The target was the RGS domain of rat Regulator of G-protein signaling 7, a helical domain that speeds GTP hydrolysis by G-protein alpha subunits. The site spanned several helices and the loops between them, and it offered a mixed surface of acidic side chains, hydrophobic patches and exposed backbone.

Target sequence: GMDEALKDPVGREQFLKFLESEFSSENLRFWLAVEDLKKRPIREVPSRVQEIWQEFLAPGAPSAINLDSKSYDKTTQNVKEPGRYTFEDAQEHIYKLMKSDSYPRFIRSSAYQELL

The starting binder was a helical miniprotein of 69 residues: EPASFRRYPLVRHLYRIAIRTLRRYRASGDEVYHSYYGQRLQRVLAAAREELRDDPEALRELEEAVAAA

Predicted structure:
Amino acid sequence: GMDEALKDPVGREQFLKFLESEFSSENLRFWLAVEDLKKRPIREVPSRVQEIWQEFLAPGAPSAINLDSKSYDKTTQNVKEPGRYTFEDAQEHIYKLMKSDSYPRFIRSSAYQELL
Amino acid sequence: EPASFRRYPLVRHLYRIAIRTLRRYRASGDEVYHSYYGQRLQRVLAAAREELRDDPEALRELEEAVAAA
């Protein structure tokens, strides 16, 4: 399923290219950035949280993702005390969007068939 | 589909994404999915409009096709 595809670097790259063709690559790029944040040394976490916020969530973000107002407000508060899990709620919402929308189309694509 | 899309295969691709997205937007009752599909639709249409910025007739045809959908 999607979890397995995201664990495989080749699968991730192909899924990202598919999402770029549908103008929705921000979803996977955000998801991956949050996974990377969870693995970074503690000293790097505050700056990385700020980078993720500016790229994906801040007003005018160049790669804006969509969150409901509740999750957005929660994330805005969490950024004030940054940690590895600042974006965990947002990440879960974005995962669900990809799983319900983009991933079913990806597995039917020629790019996916070439991976098999 | 508008005849101008023959000159613009990328616009045809984006239009098909837009129509699929619009259908999902209308069917969604969940706040998150509704916001997602609405923003997706705007991004895809913006890309299609940019491709047609120098072809007002094709742009008009795109807008009419989207409105009729």

All structures and outcomes here are computed predictions, with no measured affinities behind them. Each round altered the best design so far, the parent, and changes were kept only if the variant ranked higher.

The first round made Y36T+R43L in the binder's third helix. The starting design could not be placed reliably on the target, so neither Tyr36 nor Arg43 had known partners. The variant ranked lower. Its placement was also uncertain, which left no contacts to explain the drop.

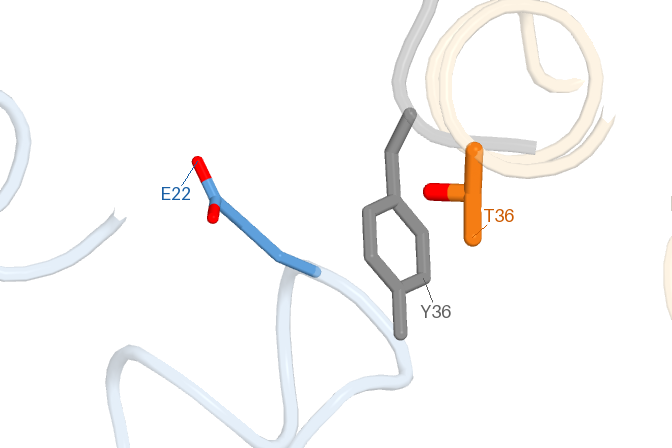
Y36T near target Glu22, with the old binder laid onto the new pose, the old side chain in gray, the new one in orange and target residues in blue. Throughout, dashed lines are the polar contacts of just the one model drawn; some don't hold up in repeat predictions, and the text doesn't count them.

Round 2 tried Y33W, putting a larger aromatic ring at a third-helix position that had no assignable contacts. The predicted effect was negative. No dependable binding mode emerged, so the cause remained open.

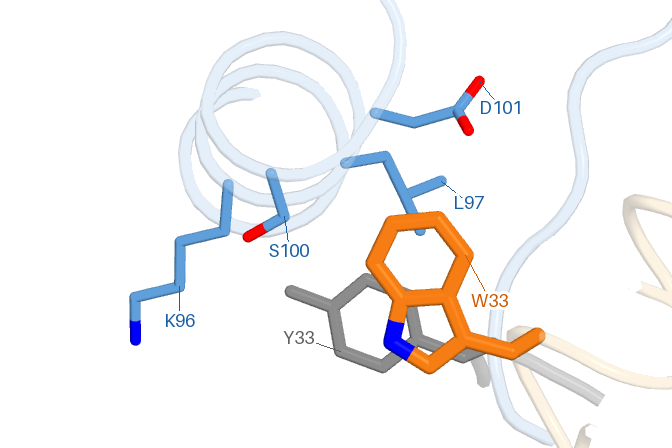
Y33W with target Lys96, Leu97, Ser100 and Asp101.

In round 3, Y33L+R40N replaced the same tyrosine with an aliphatic side chain and took the charge off binder position 40, whose partners were equally unknown. The pair was predicted to be harmless, though no better, and was not kept. With the complex still undefined, the tie said little about either position.

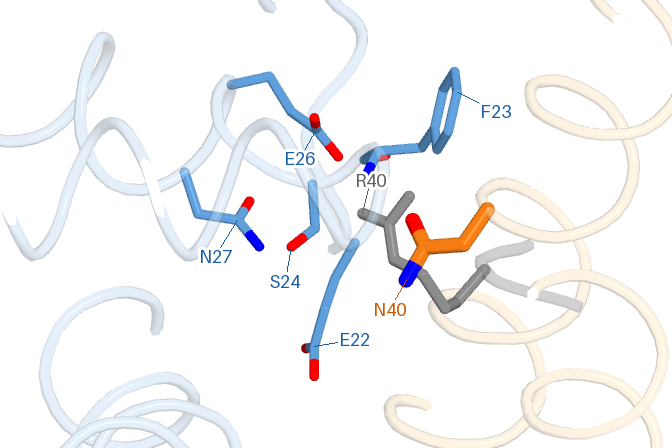
R40N with target Glu22, Phe23, Ser24, Glu26 and Asn27.

Round 4, S35A+R40D, removed a hydroxyl and reversed a charge on the third helix of the still unplaced parent. It ranked lower. An aspartate might be unwelcome near the site's acidic residues, but there was no trustworthy geometry against which to check that idea.

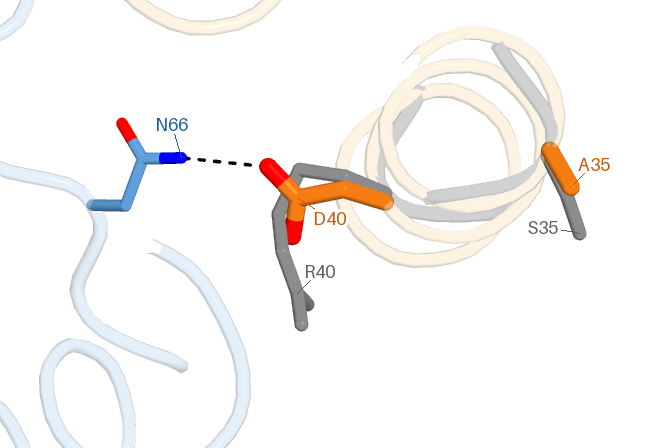
R40D and S35A with target Asn66, the old binder superimposed on the new pose.

Round 5 combined Y33F+Q39W, removing the hydroxyl of Tyr33 and exchanging the amide of Gln39 for an indole. Neither old residue had defined contacts. The variant ranked far higher and became the parent. The binder now sat in a well-defined position, with Phe33 against target Leu97 and Ser100, and Trp39 lying on the target loop of Ala64, Ile65 and Asn66. The rings probably anchored the third helix at separate points, although this round could not divide the credit between them.

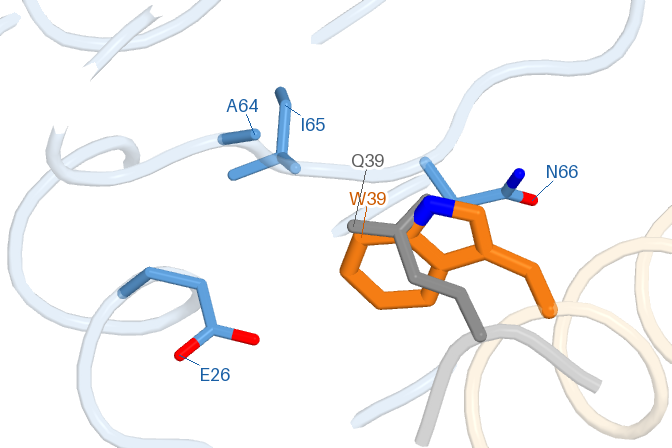
Q39W with target Glu26, Ala64, Ile65 and Asn66.

In the new parent, binder Ser35 hydrogen-bonded to target Asn66, and round 6 replaced it through S35L. This change was expected to hurt. The leucine only grazed Asn66, and the backbone of binder Tyr36 lost its own hydrogen bond to that residue, packing against it instead. A new salt bridge from binder Arg43 to target Glu26 apparently did not make up the difference. A small polar side chain seemed better matched to this loop.

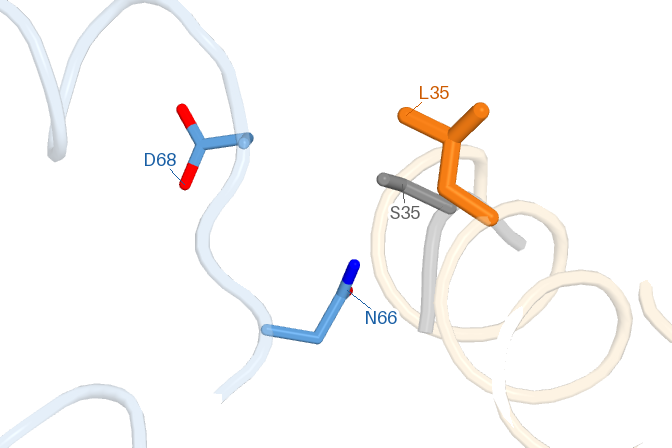
S35L beside target Asn66 and Asp68.

Round 7 made S35L+R40L, altering both that serine and binder Arg40, which hydrogen-bonded to the backbone of target Glu22 and Phe23. The result ranked lower than the parent. Leu35 found no lasting partner, while Leu40 rested against target Phe23. A leucine side chain cannot donate hydrogen bonds, so lost polar contacts were a plausible cause, but S35L had already ranked lower alone and the share due to R40L was unclear.

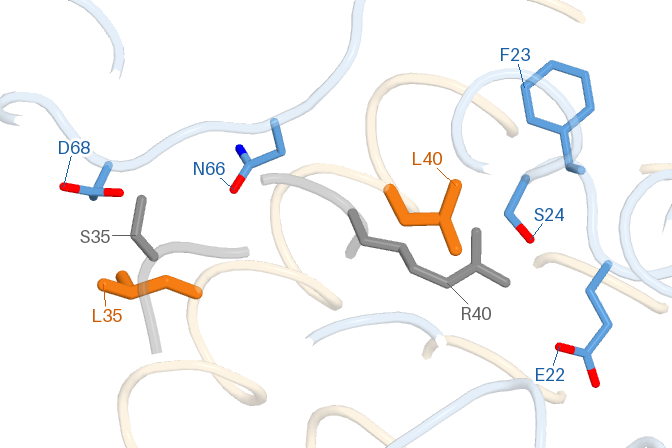
R40L and S35L with target Glu22, Phe23, Ser24, Asn66 and Asp68.

F33Y+Y37K followed in round 8. Binder Phe33 lay against target Leu97 and Ser100, and Tyr37, one helical turn along, both packed against and hydrogen-bonded to target Asp101. The predicted effect was strongly negative, and the binder no longer had a reliable placement. Lysine might have looked a natural partner for aspartate, but it lacks the flat packing surface of a ring. That loss, the added hydroxyl at position 33, or both could have been responsible.

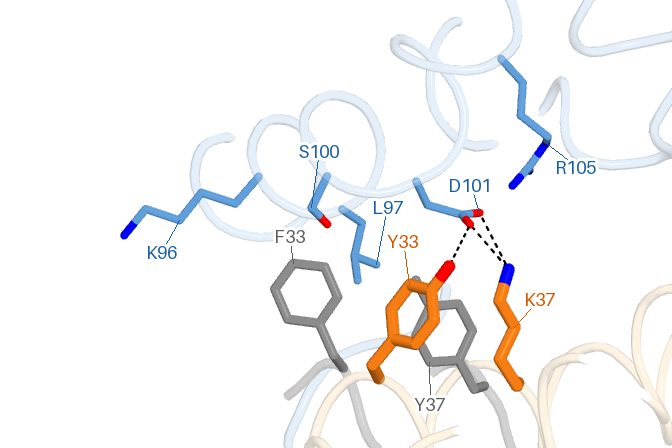
F33Y and Y37K with target Lys96, Leu97, Ser100, Asp101 and Arg105.

Round 9 tested S35R, putting a long cationic side chain in place of the serine that bonded to target Asn66. It was predicted to be harmful. The arginine made no persistent contact, even with target Asp68 nearby. Taken with the leucine result, this suggested that the position needed a short hydrogen-bonding group, and that polarity alone was insufficient.

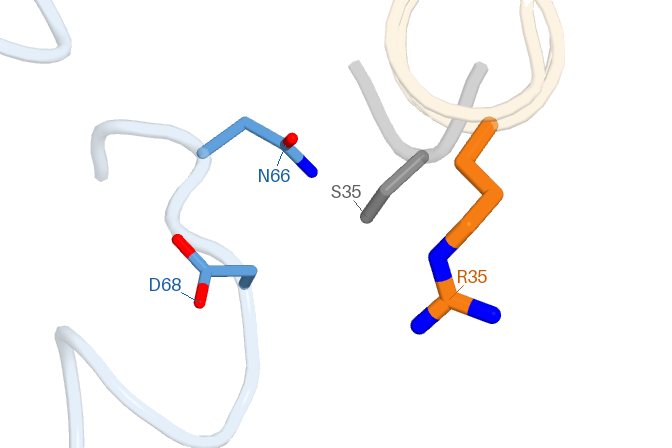
S35R beside target Asn66 and Asp68.

Round 10 brought in the binder's second helix with H13R+F33Y. His13 hydrogen-bonded to the backbone of target Ser21, and Phe33 covered target Leu97 and Ser100. This variant ranked lower. Arg13 merely brushed target Ser21 and Phe23, whereas Tyr33 kept the packing and added a hydrogen bond to Ser100. Elsewhere, binder Ser35 and Tyr36 lost their hydrogen bonds to target Asn66. Tyrosine could evidently fit at position 33, but the bonds lost may have outweighed its new one.

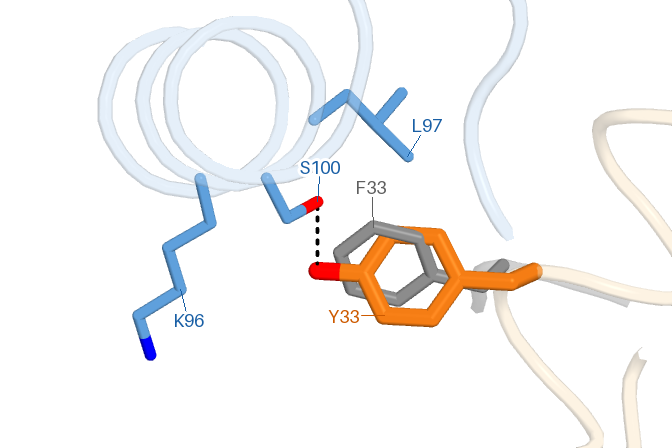
F33Y with target Lys96, Leu97 and Ser100.

The single change in round 11 was R20Y. Binder Arg20, on the second helix, formed a salt bridge with target Glu22 but also lay against the like-charged target Arg105. The change was expected to help, and it was carried forward. Tyr20 packed against Glu22 and hydrogen-bonded to its backbone. The binder also shifted: its Arg16 reached target Phe23 and the backbone of target Glu20 and Ser21, while its Leu10 and Leu14 left Phe23 and its His13 released Ser21. Relief of charge repulsion may have contributed, as may the new seating.

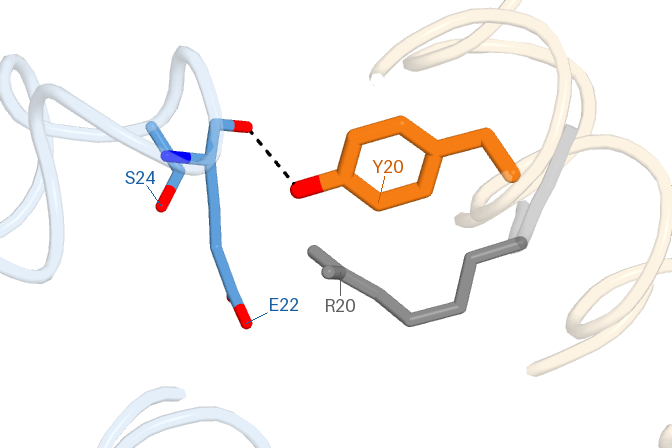
R20Y with target Glu22 and Ser24, the old binder laid onto the new pose.

Round 12 applied R40L alone. In the shifted parent, binder Arg40 hydrogen-bonded to the backbone of target Phe23, packed against Phe23 and Ser24, and formed a salt bridge with target Glu26. The variant ranked far lower and could not be placed with any certainty. Leucine offered neither charge nor hydrogen-bond donors, which likely explained the loss. The drop was steeper than in round 7, perhaps because this seating leaned more heavily on the arginine.

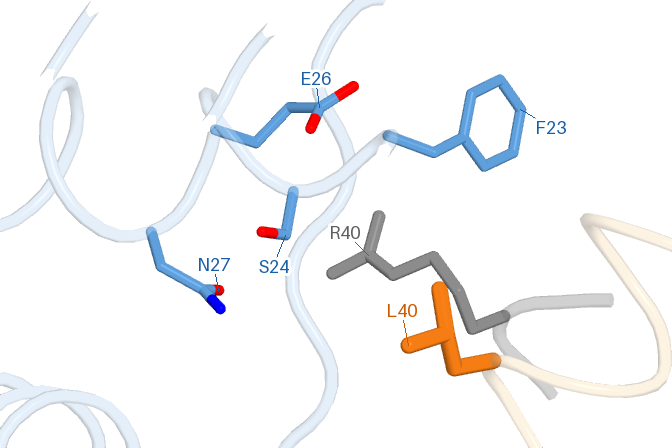
R40L with target Phe23, Ser24, Glu26 and Asn27.

In round 13 the changes were S35L+W39Q. Binder Ser35 had no stable partner in this parent, while Trp39 still covered target Ala64, Ile65 and Asn66. The pair was predicted to be very harmful, and the defined binding mode disappeared. Because the serine was contributing little contact, suspicion fell mainly on the loss of the broad indole surface, although W39Q was not tested alone.

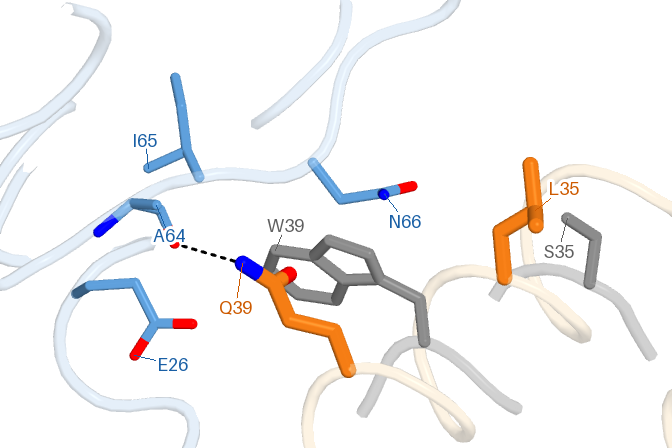
W39Q and S35L with target Glu26, Ala64, Ile65 and Asn66.

Round 14 made I19L+Y37F. Binder Ile19 only skimmed target Glu22, whereas Tyr37 packed against target Asp101 and hydrogen-bonded to it. The design ranked far lower. Leu19 had no consistent contact, and Phe37 kept the packing without the bond. The binder moved as well, giving up the Arg16 contacts and returning His13 to target Ser21 and Leu14 to target Phe23. The missing hydroxyl was the likelier cause, since a phenol is a good donor to a carboxylate, but an effect of I19L could not be excluded.

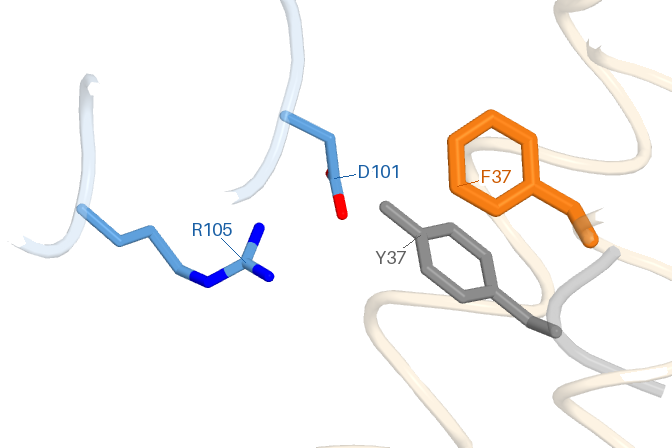
Y37F with target Asp101 and Arg105.

Round 15 paired Y20R+A47M. Binder Tyr20 lay against target Glu22 and bonded to its backbone, and Ala47, on the third helix, touched target Phe23. The predicted effect was positive, and this became the parent. Arg20 regained its salt bridge to Glu22, along with its closeness to target Arg105, and Met47 packed against Phe23. The binder shifted back, with Leu10, His13 and Leu14 engaged in place of Arg16. This design differed from the round 5 parent only by A47M, so the gain over that design belonged to methionine, whose longer side chain presumably covered the phenyl ring more fully. Whether Y20R itself helped was not established.

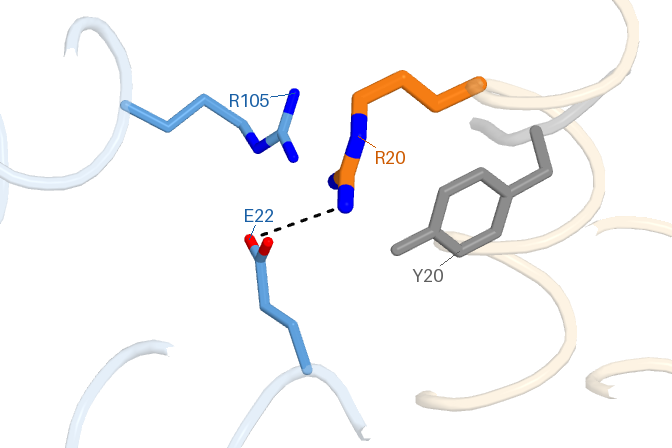
Y20R with target Glu22 and Arg105, the old binder superimposed on the new pose.

Round 16 tried F33Y+W39R, altering the binder rings that rested on target Leu97 and Ser100 and on the target loop from Ala64 to Asn66. These changes were expected to hurt badly, and no reliable complex remained. Tyr33 had been compatible with a defined placement in round 10, so losing tryptophan was probably the larger problem. Arginine has a flat end group, but it is much more flexible and polar than an indole.

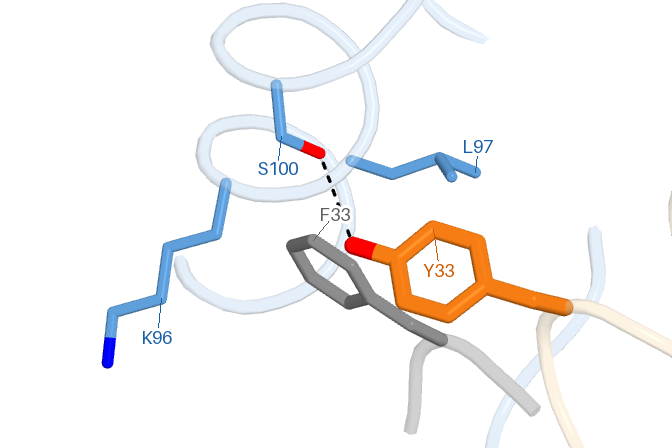
F33Y beside target Lys96, Leu97 and Ser100.

Y36F, in round 17, removed just a hydroxyl. Binder Tyr36 hydrogen-bonded to target Asn27, packed against target Leu97 and bonded through its backbone to target Asn66. The variant ranked lower. Phe36 preserved the packing and the backbone bond but could not bond to Asn27, and binder Glu31 also stopped packing against target Asp68. The simplest reading was that the bond to Asn27 was worth keeping.

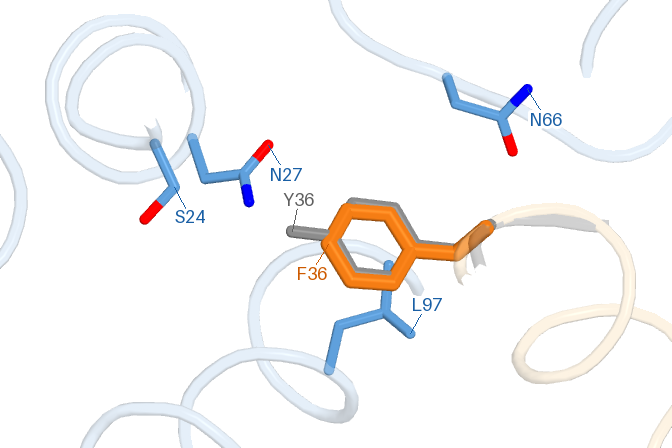
Y36F with target Ser24, Asn27, Asn66 and Leu97.

Round 18 made H13F+Y36M, replacing the histidine that bonded to the backbone of target Ser21 and the tyrosine that linked target Asn27, Asn66 and Leu97. The predicted effect was strongly negative, leaving the binder's position unresolved. Both new side chains lacked hydrogen-bond donors, and methionine also gave up the ring at position 36. Those losses may have added up, though they could not be separated.

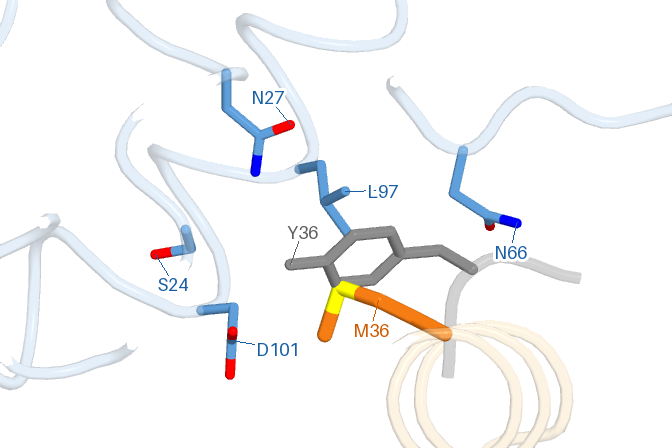
Y36M with target Ser24, Asn27, Asn66, Leu97 and Asp101.

Round 19 tested E31A+R40K. Binder Glu31 sat against the like-charged target Asp68, and Arg40 hydrogen-bonded to the backbone of target Glu22 and Phe23. The pair was predicted to be harmless, ranking about level with the parent, and was not adopted. Ala31 made only glancing contact with Asp68, while Lys40 kept the backbone bonds. Another long, cationic donor could apparently stand in for arginine, although small opposing effects of the changes might have cancelled.

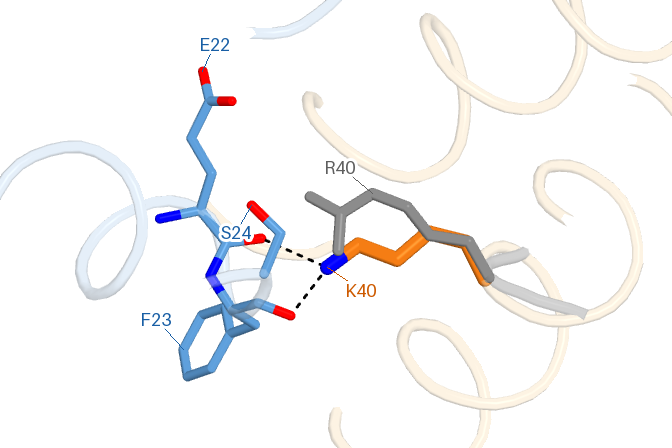
R40K with target Glu22, Phe23 and Ser24.

The best design overall was the one from round 15, which carried Y33F+Q39W+A47M and ranked far higher than the start, with a confidently predicted interface.

Final sequence: EPASFRRYPLVRHLYRIAIRTLRRYRASGDEVFHSYYGWRLQRVLAMAREELRDDPEALRELEEAVAAA

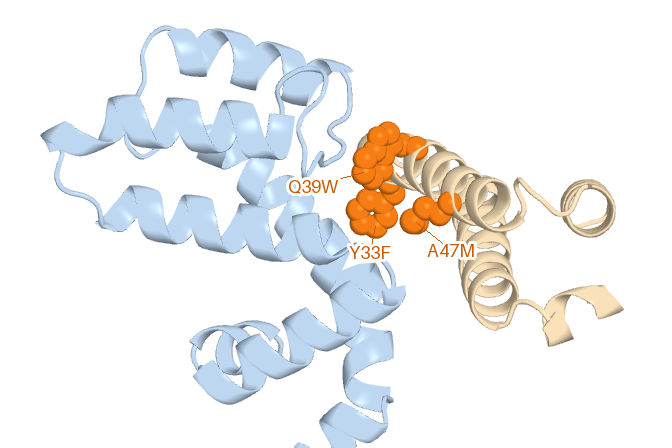
The whole final complex, with the target in pale blue, the binder in pale orange and the side chains that differ from the start as orange spheres.

Against this target, the predictions favored a binder whose third helix laid large nonpolar side chains on separate patches: phenylalanine at 33 on target Leu97 and Ser100, tryptophan at 39 on the target loop from Ala64 to Asn66, and methionine at 47 on target Phe23. The second helix completed the cover of Phe23 with Leu10 and Leu14, while its His13 bonded to the backbone of target Ser21 and its Arg24 paired with target Asp101. Binder position 20 could meet target Glu22 with either arginine or tyrosine, in somewhat different seatings.

Between those patches, the predictions favored well-placed hydrogen bonds: a small serine at 35 for target Asn66, tyrosine at 36 for target Asn27, probably tyrosine at 37 for target Asp101, and arginine or lysine at 40 for the backbone of target Glu22 and Phe23. They argued against bulky residues at 35, leucine at 40 and removing the hydroxyl at 36. On the weaker evidence of paired changes, they also disfavored an acid at 40, flexible polar substitutes for Trp39, and replacing His13 or Tyr37.